# Designing a minibinder against the toxin RelE

How can a small protein cover a greasy patch while also satisfying the charges around it? This site on the addiction module toxin RelE mixes leucine, isoleucine, alanine and phenylalanine, which favor burial, with acidic and basic groups that need water or polar partners.

Target sequence: MDEYHLCPLDDIGNPKYEFYFLYKNGRCFCKEFIDSLQQKSDIDELAELLAIMGKVDNNNLPQSKYRHITGGKRDRKDVYEFKTKHLRLYAIKKEPDNYLVVAGYKKGQDKDIAKVFRHFNYIPDRIAIKDESDEVEAGKDSGSDDVK

Starting binder, 94 residues: MSRRRKSIYDKRFDRLVKRVKREGELSRLTEVAIIYSVAQIIAELFPDKDGKKQDPSKLIKNINVTVIRDDNGKVIGVKIEVELKNGKKFTLEA

Predicted complex (target, then binder):
């Protein structure tokens, strides 16, 4: 059985929406990509991507920055893409919440989109919120009671 | 330079610096969030001739964030190095 939890991403500062990293079995693909960035240009571009997430209001961003991702007929319908010149970040929108699931480069986006649907087509209706200082390093520590 | 009132970006910057000190490291995400907040603060400090906030990308060439450590290697703050497109450079320590 797959286990899911959310970690808040409080630094976006969007007045309408909340953002979370969505972990599946202790992994967040989005956060792993972010942590892997080494080049200054990618780090600066990620800052731009945070700014875009801070401005989103459904109707105030162009399709070049924010778009809906249509999967197949049996795929979930609430996947959205934030984008900059070279970076893509995928979220499941559970208004007012955005669960960040996958991030990557533009080059390879089809593979990343497939990963979103393969891993997150189903998620539980209730998902526990955990502190960012997650210490569940194999050893298991379940102290949080917050749920989304 | 005249003193200005703190904005939401100043408050976020302060919170992020406290996070770096508490965690003892500068994670990639925290680095990016600091860069974003500093860019917004600088744009507020240097409005255009009409008094309007400039787009940070038109004003700023580069922002570097590094940690400040004491003699024992403990993180005690951050150093922010800013270069503007007009060639001006300045440093902030927090």
């Amino acid at each position: 059985m797959d286990e899911y939890h959310l970690c808040p991403l409080d630094d976006i500062g969007n007045p309408k929406y909340e953002f979370y990293f969505l972990y599946k079995n202790g992994r967040c693909f989005c956060k792993e990509f972010i942590d892997s960035l080494q080049q200054k240009s990618d780090i600066d571009e990620l800052a731009e991507l945070l700014a875009i997430m801070g401005k989103v209001d459904n109707n105030n961003l162009p399709q070049s920055k924010y778009r809906h991702i249509t999967g197949g007929k049996r795929d979930r319908k609430d996947v959205y893409e934030f984008k900059t010149k070279h970076l893509r970040l995928y979220a499941i929108k559970k208004e007012p919440d955005n669960y960040l699931v996958v991030a990557g480069y533009k080059k390879g986006q089809d593979k990343d989109i497939a990963k979103v649907f393969r891993h997150f087509n189903y998620i539980p209706d209730r998902i526990a919120i955990k502190d960012e200082s997650d210490e569940v390093e194999a050893g298991k520590d379940s102290g949080s009671d917050d749920v989304k | 330079m005249s003193r200005r009132r703190k904005s939401i970006y100043d408050k976020r910057f302060d919170r992020l610096v406290k996070r770096v000190k508490r965690e003892g490291e500068l994670s990639r995400l925290t680095e990016v969030a600091i860069i974003y907040s500093v860019a917004q603060i600088i744009a507020e400090l240097f409005p255009d001739k009409d008094g309007k906030k400039q787009d940070p990308s038109k004003l700023i060439k580069n922002i570097n964030v590094t940690v400040i450590r004491d003699d024992n290697g403990k993180v005690i703050g951050v150093k922010i190095e800013v270069e503007l497109k007009n060639g001006k450079k300045f440093t902030l320590e927090a």

The binder's second helix lies along the nonpolar patch, with Leu29 against the target's Leu9, Phe21 and Ile34, and Val32 against the target's Ile43, Leu46, Ala47 and Leu50. Its first helix reaches target Asp11 in a loop, and its first strand meets target Lys40. All structures and binding outcomes here are computational estimates, and none has been measured.

## Methionine at 19 and leucine at 35

What happens when the binder has methionine in place of Arg19 and leucine in place of Ile35?

Result: The modelled interaction gets much weaker. Arg19, in the first helix, forms a salt bridge with target Asp11, while Ile35 only grazes target Ile43, Asp44 and Ala47. Losing the bridge is a plausible cause, but the variant cannot be placed reliably, and the replacements are not separated.

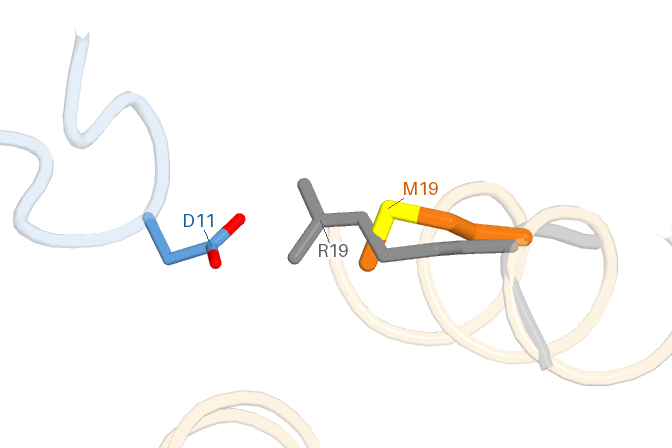
Methionine in place of Arg19 near target Asp11, with the variant laid onto the earlier pose, the old side chain gray, the new one orange and the target blue. The close-ups each come from a single predicted structure, whose polar contacts are dashed; the text counts only contacts that most of the models share.

## Lysine at 28 and methionine at 64

How does the starting design fare with lysine in place of Arg28 and methionine in place of Asn64?

Result: The modelled interaction is about the same. Arg28, in the second helix, rests against target Ile34, Asp35 and Ile43 and hydrogen-bonds to the Leu37 backbone. Lysine, also long and positive, keeps the Ile43 contact and bonds to the backbones of Asp35 and Leu37. Binder Met64 makes fuller contact with target Lys40 than asparagine does. Neither replacement is kept.

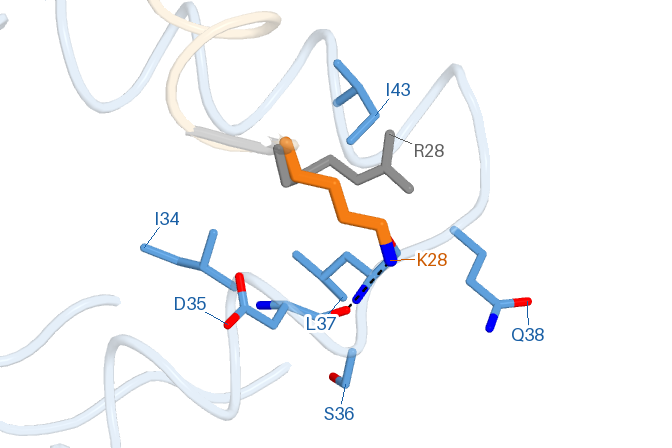
Lysine in place of Arg28, with target Asp35, Leu37 and Ile43.

## Proline at 28

What does proline in place of the binder's Arg28 do?

Result: It weakens the modelled interaction. Proline cannot donate a hydrogen bond to target Leu37, and its ring constrains the helix backbone. Either could contribute, though the variant's position is too uncertain to tell.

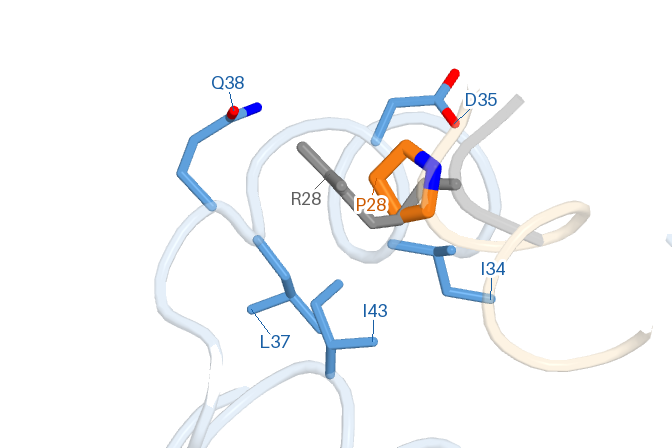
Proline in place of Arg28, beside target Ile34, Asp35, Leu37 and Ile43.

## Aspartate at 62

In the binder's first strand, what follows from aspartate in place of Asn62?

Result: The modelled interaction gets weaker. Asn62 hydrogen-bonds to target Lys40, so a negative charge might seem attractive. Target Asp44 is also nearby and could repel it, but that remains an inference without a dependable structure.

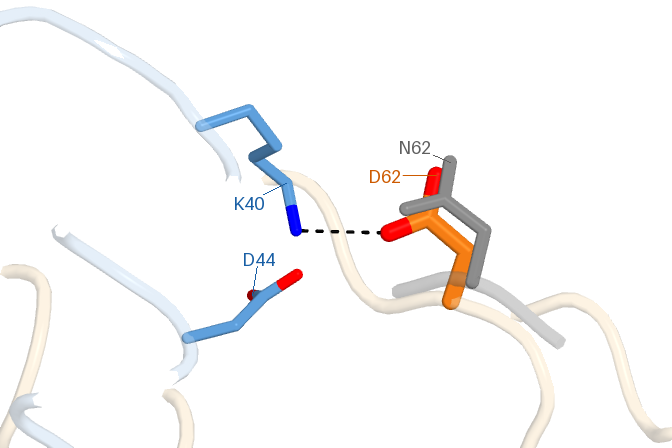
Aspartate in place of Asn62, with target Lys40 and Asp44.

## Tryptophan at 12 and valine at 28

How does the binder respond to tryptophan in place of Arg12 together with valine in place of Arg28?

Result: A much weaker modelled interaction follows, with no trustworthy placement. Arg12, in the first helix, lightly brushes target Asp11, Ile12 and Gly13. Tryptophan may crowd that loop, and valine lacks the reach and hydrogen bonding of Arg28, but neither can be blamed alone.

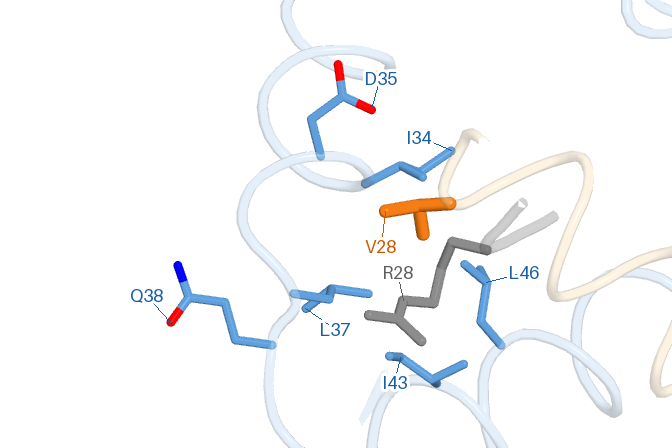
Valine in place of Arg28, near target Ile34, Asp35, Leu37 and Ile43.

## Lysine at 19

What is the effect of lysine in place of the binder's Arg19?

Result: The modelled interaction becomes much weaker, although the charge is preserved. Arginine's flat guanidinium group may engage target Asp11 with a reach and geometry that lysine lacks. The new contacts are uncertain, but positive charge alone appears insufficient in the starting design.

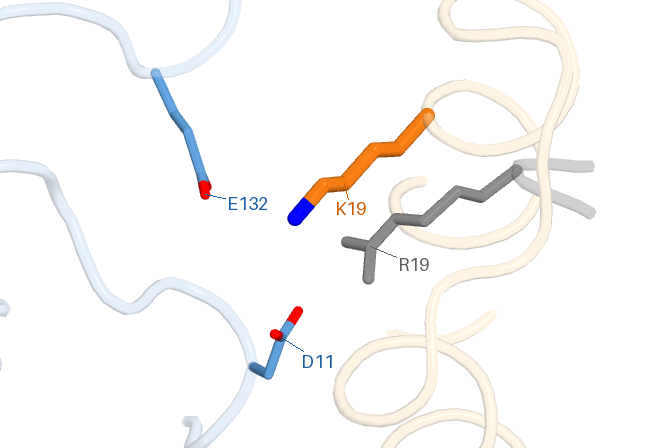
Lysine in place of Arg19, with target Asp11 and Glu132.

## Phenylalanine at 28

How does a design with phenylalanine in place of Arg28 compare?

Result: There is little change in the strength of the modelled interaction. The binder sits differently, however: Phe28 only skims target Ala47, giving up arginine's contacts around Ile34 and Leu37. The tie therefore does not show that the two side chains do the same job, and arginine stays.

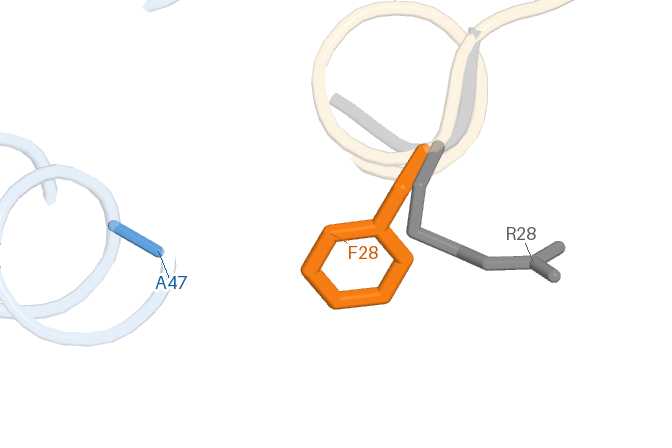
Phenylalanine in place of Arg28 near target Ala47, with the old binder laid onto the new pose.

## Leucine at 19

What happens with leucine in place of the binder's Arg19?

Result: The modelled interaction weakens greatly, and no reliable arrangement emerges. Nonpolar leucine cannot form the salt bridge to target Asp11, which again suggests that the starting design depends on this arginine.

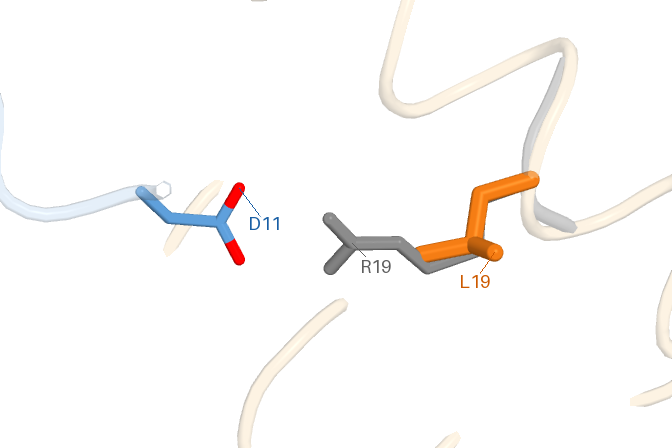
Leucine in place of Arg19 near target Asp11, with the variant laid onto the earlier pose.

## Glutamate at 12 and 28

What if the binder carries glutamate in place of both Arg12 and Arg28?

Result: The modelled interaction is much weaker. The arginines lie by target Asp11 and Asp35 respectively, so reversing their charges could create repulsion at either spot. The variant has no dependable structure to confirm this.

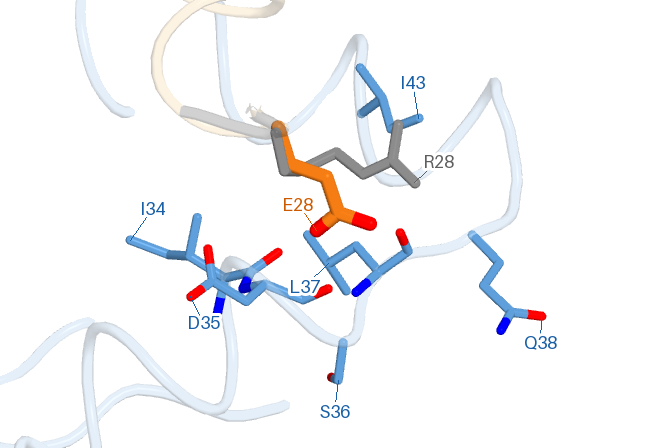
Glutamate in place of Arg28 near target Ile34, Asp35, Leu37 and Ile43, with the variant laid onto the earlier pose.

## Glutamate at 12

What does glutamate in place of the binder's Arg12 do by itself?

Result: This alone makes the modelled interaction much weaker and leaves the placement uncertain. Arg12 makes only faint contact, but charge acts at a distance, and the target loop containing Asp10 and Asp11 probably repels another acid.

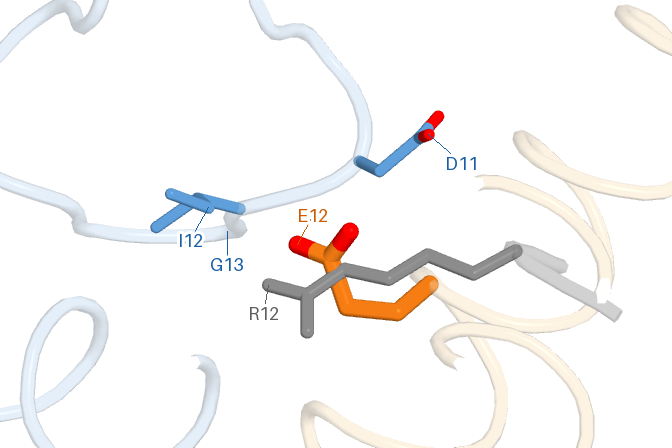
Glutamate in place of Arg12, beside target Asp11, Ile12 and Gly13.

## Phenylalanine at 12 and methionine at 28

How does the binder fare with phenylalanine in place of Arg12 and methionine in place of Arg28?

Result: The pair sharply weakens the modelled interaction. An aromatic ring may suit the acidic loop poorly, and methionine cannot supply the side-chain hydrogen bond to target Leu37. With no reliable structure, their shares are unknown. The starting design remains the best design so far.

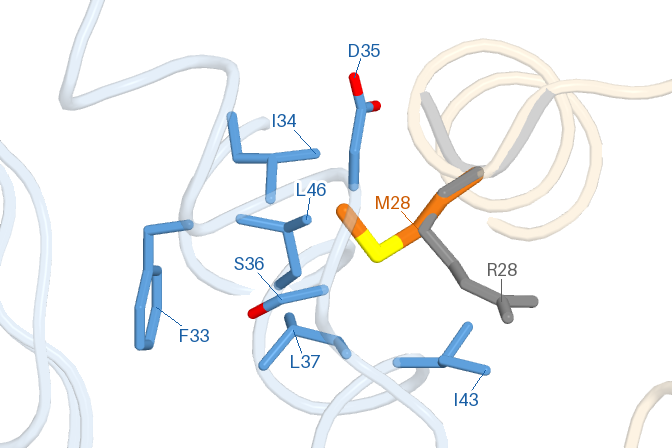
Methionine in place of Arg28 near target Ile34, Asp35, Leu37 and Ile43, with the variant laid onto the earlier pose.

## Asparagine at 12 and alanine at 37

What comes of asparagine in place of the binder's Arg12 and alanine in place of its Ser37?

Result: The modelled interaction gets stronger. Asn12 lightly touches target Asp10, Asp11 and Gly13, while position 37 has no consistent target contact before or after. These contacts do not explain the gain. A small neutral amide may suit the loop, or alanine may steady the second helix. Both replacements are carried forward.

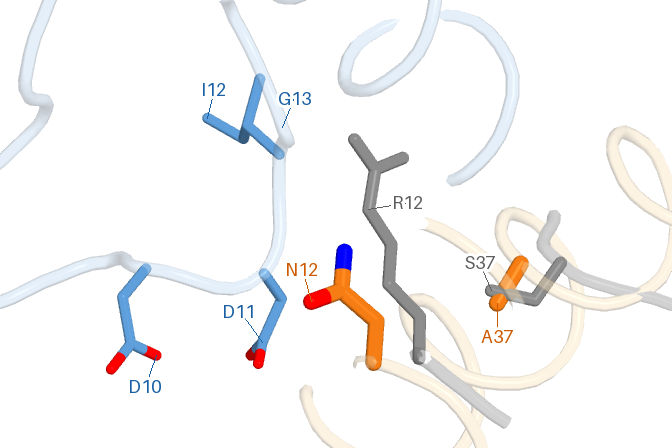
Asparagine in place of Arg12 and alanine in place of Ser37, with target Asp10, Asp11, Ile12 and Gly13.

## Isoleucine at 29

In this new background, what does isoleucine in place of the binder's Leu29 do?

Result: It strengthens the modelled interaction and is kept. In the preceding design, Leu29 touches target Leu9 and Phe21. Isoleucine holds these and adds Ile34, although binder Val32 loses contact with target Ile43. Branching closer to the backbone may fit this nonpolar surface better.

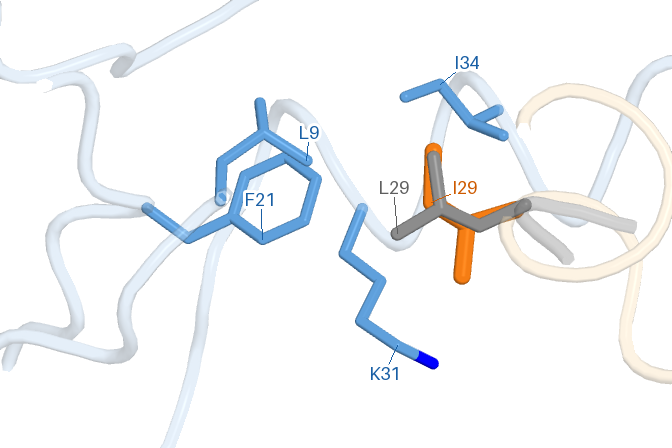
Isoleucine in place of Leu29, among target Leu9, Phe21, Lys31 and Ile34.

## Proline at 28 alongside Ile29

How does the best design so far respond to proline in place of Arg28?

Result: Its modelled interaction gets weaker. Proline touches target Asp35 but loses Ile34, Ile43 and the hydrogen bond to Leu37. Binder Val32 regains target Ile43, apparently without making up the difference. Arginine is retained.

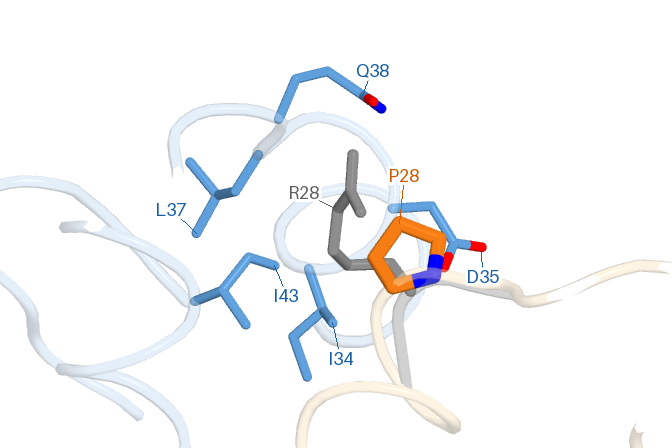
Proline in place of Arg28, with target Ile34, Asp35, Leu37 and Ile43.

## Alanine at 32

What happens in the binder's second helix with alanine in place of Val32?

Result: The modelled interaction gets much stronger. Alanine keeps valine's contacts with target Leu46 and Ala47 but gives up Leu50. Meanwhile, binder Ile29 gains target Leu46 and Leu50, and binder Tyr36 gains target Ala47. The smaller, helix-favoring residue probably lets its neighbors settle more closely onto the target. This becomes the best design so far.

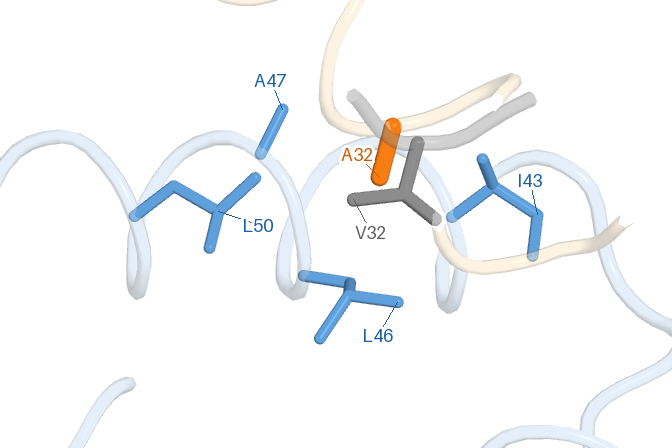
Alanine in place of Val32, facing target Ile43, Leu46, Ala47 and Leu50.

## Aspartate at 19

With Ala32 in the binder, what is the effect of aspartate in place of Arg19?

Result: The modelled interaction stays about as strong. Arg19 here forms salt bridges with target Asp11 and Glu132, whereas aspartate makes no lasting contact. The earlier losses at this position all arise in the starting design, so the replacements adopted since may make the bridges dispensable. Aspartate is not carried forward.

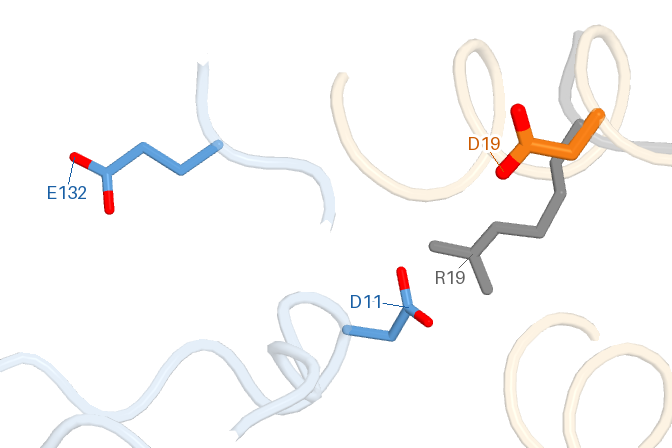
Aspartate in place of Arg19, with target Asp11 and Glu132.

## Isoleucine at 28

What does isoleucine in place of Arg28 do to the best design so far?

Result: The strength of the modelled interaction hardly changes. Isoleucine keeps contact with target Ile34 and Ile43 while losing Asp35 and the Leu37 hydrogen bond. Nonpolar contact thus seems sufficient here in this background. The design keeps Arg28.

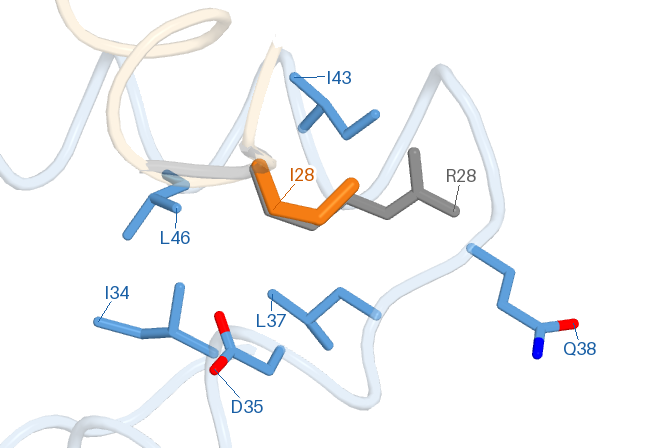
Isoleucine in place of Arg28, near target Ile34, Asp35, Leu37 and Ile43.

## What this target wants from a binder

The best design overall has asparagine in place of Arg12, isoleucine in place of Leu29, alanine in place of Val32 and alanine in place of Ser37. Its modelled interaction is much stronger than the starting design's, and its interface is predicted with confidence.

Final sequence: MSRRRKSIYDKNFDRLVKRVKREGELSRITEAAIIYAVAQIIAELFPDKDGKKQDPSKLIKNINVTVIRDDNGKVIGVKIEVELKNGKKFTLEA

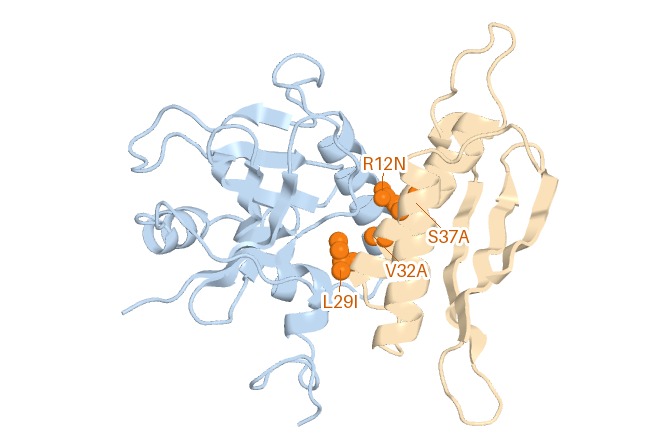
The final complex, with the target pale blue, the binder pale orange and the side chains that differ from the start as orange spheres.

The predictions favor a closely fitting second helix. Binder position 29 suits isoleucine, which spans target Leu9, Phe21, Ile34, Leu46 and Leu50, and position 32 suits a small alanine. Binder Tyr36, never varied, covers target Ile12, Ala47, Leu50 and Ala51 and hydrogen-bonds to the Ile12 backbone. Position 28 accepts arginine or isoleucine against target Ile34 and Ile43, while proline is disfavored in both backgrounds tried.

Around this core, the predictions favor neutral Asn62 over aspartate beside target Lys40. They also favor the binder's Asn12 and Ala37 as a pair. Glutamate at 12 is best avoided, and aromatics there are suspect, though tried only alongside other replacements. Binder Arg15 and Arg19 pair with target Asp11, and keeping Arg19 is predicted to matter greatly in the starting design, even though the final one tolerates aspartate there.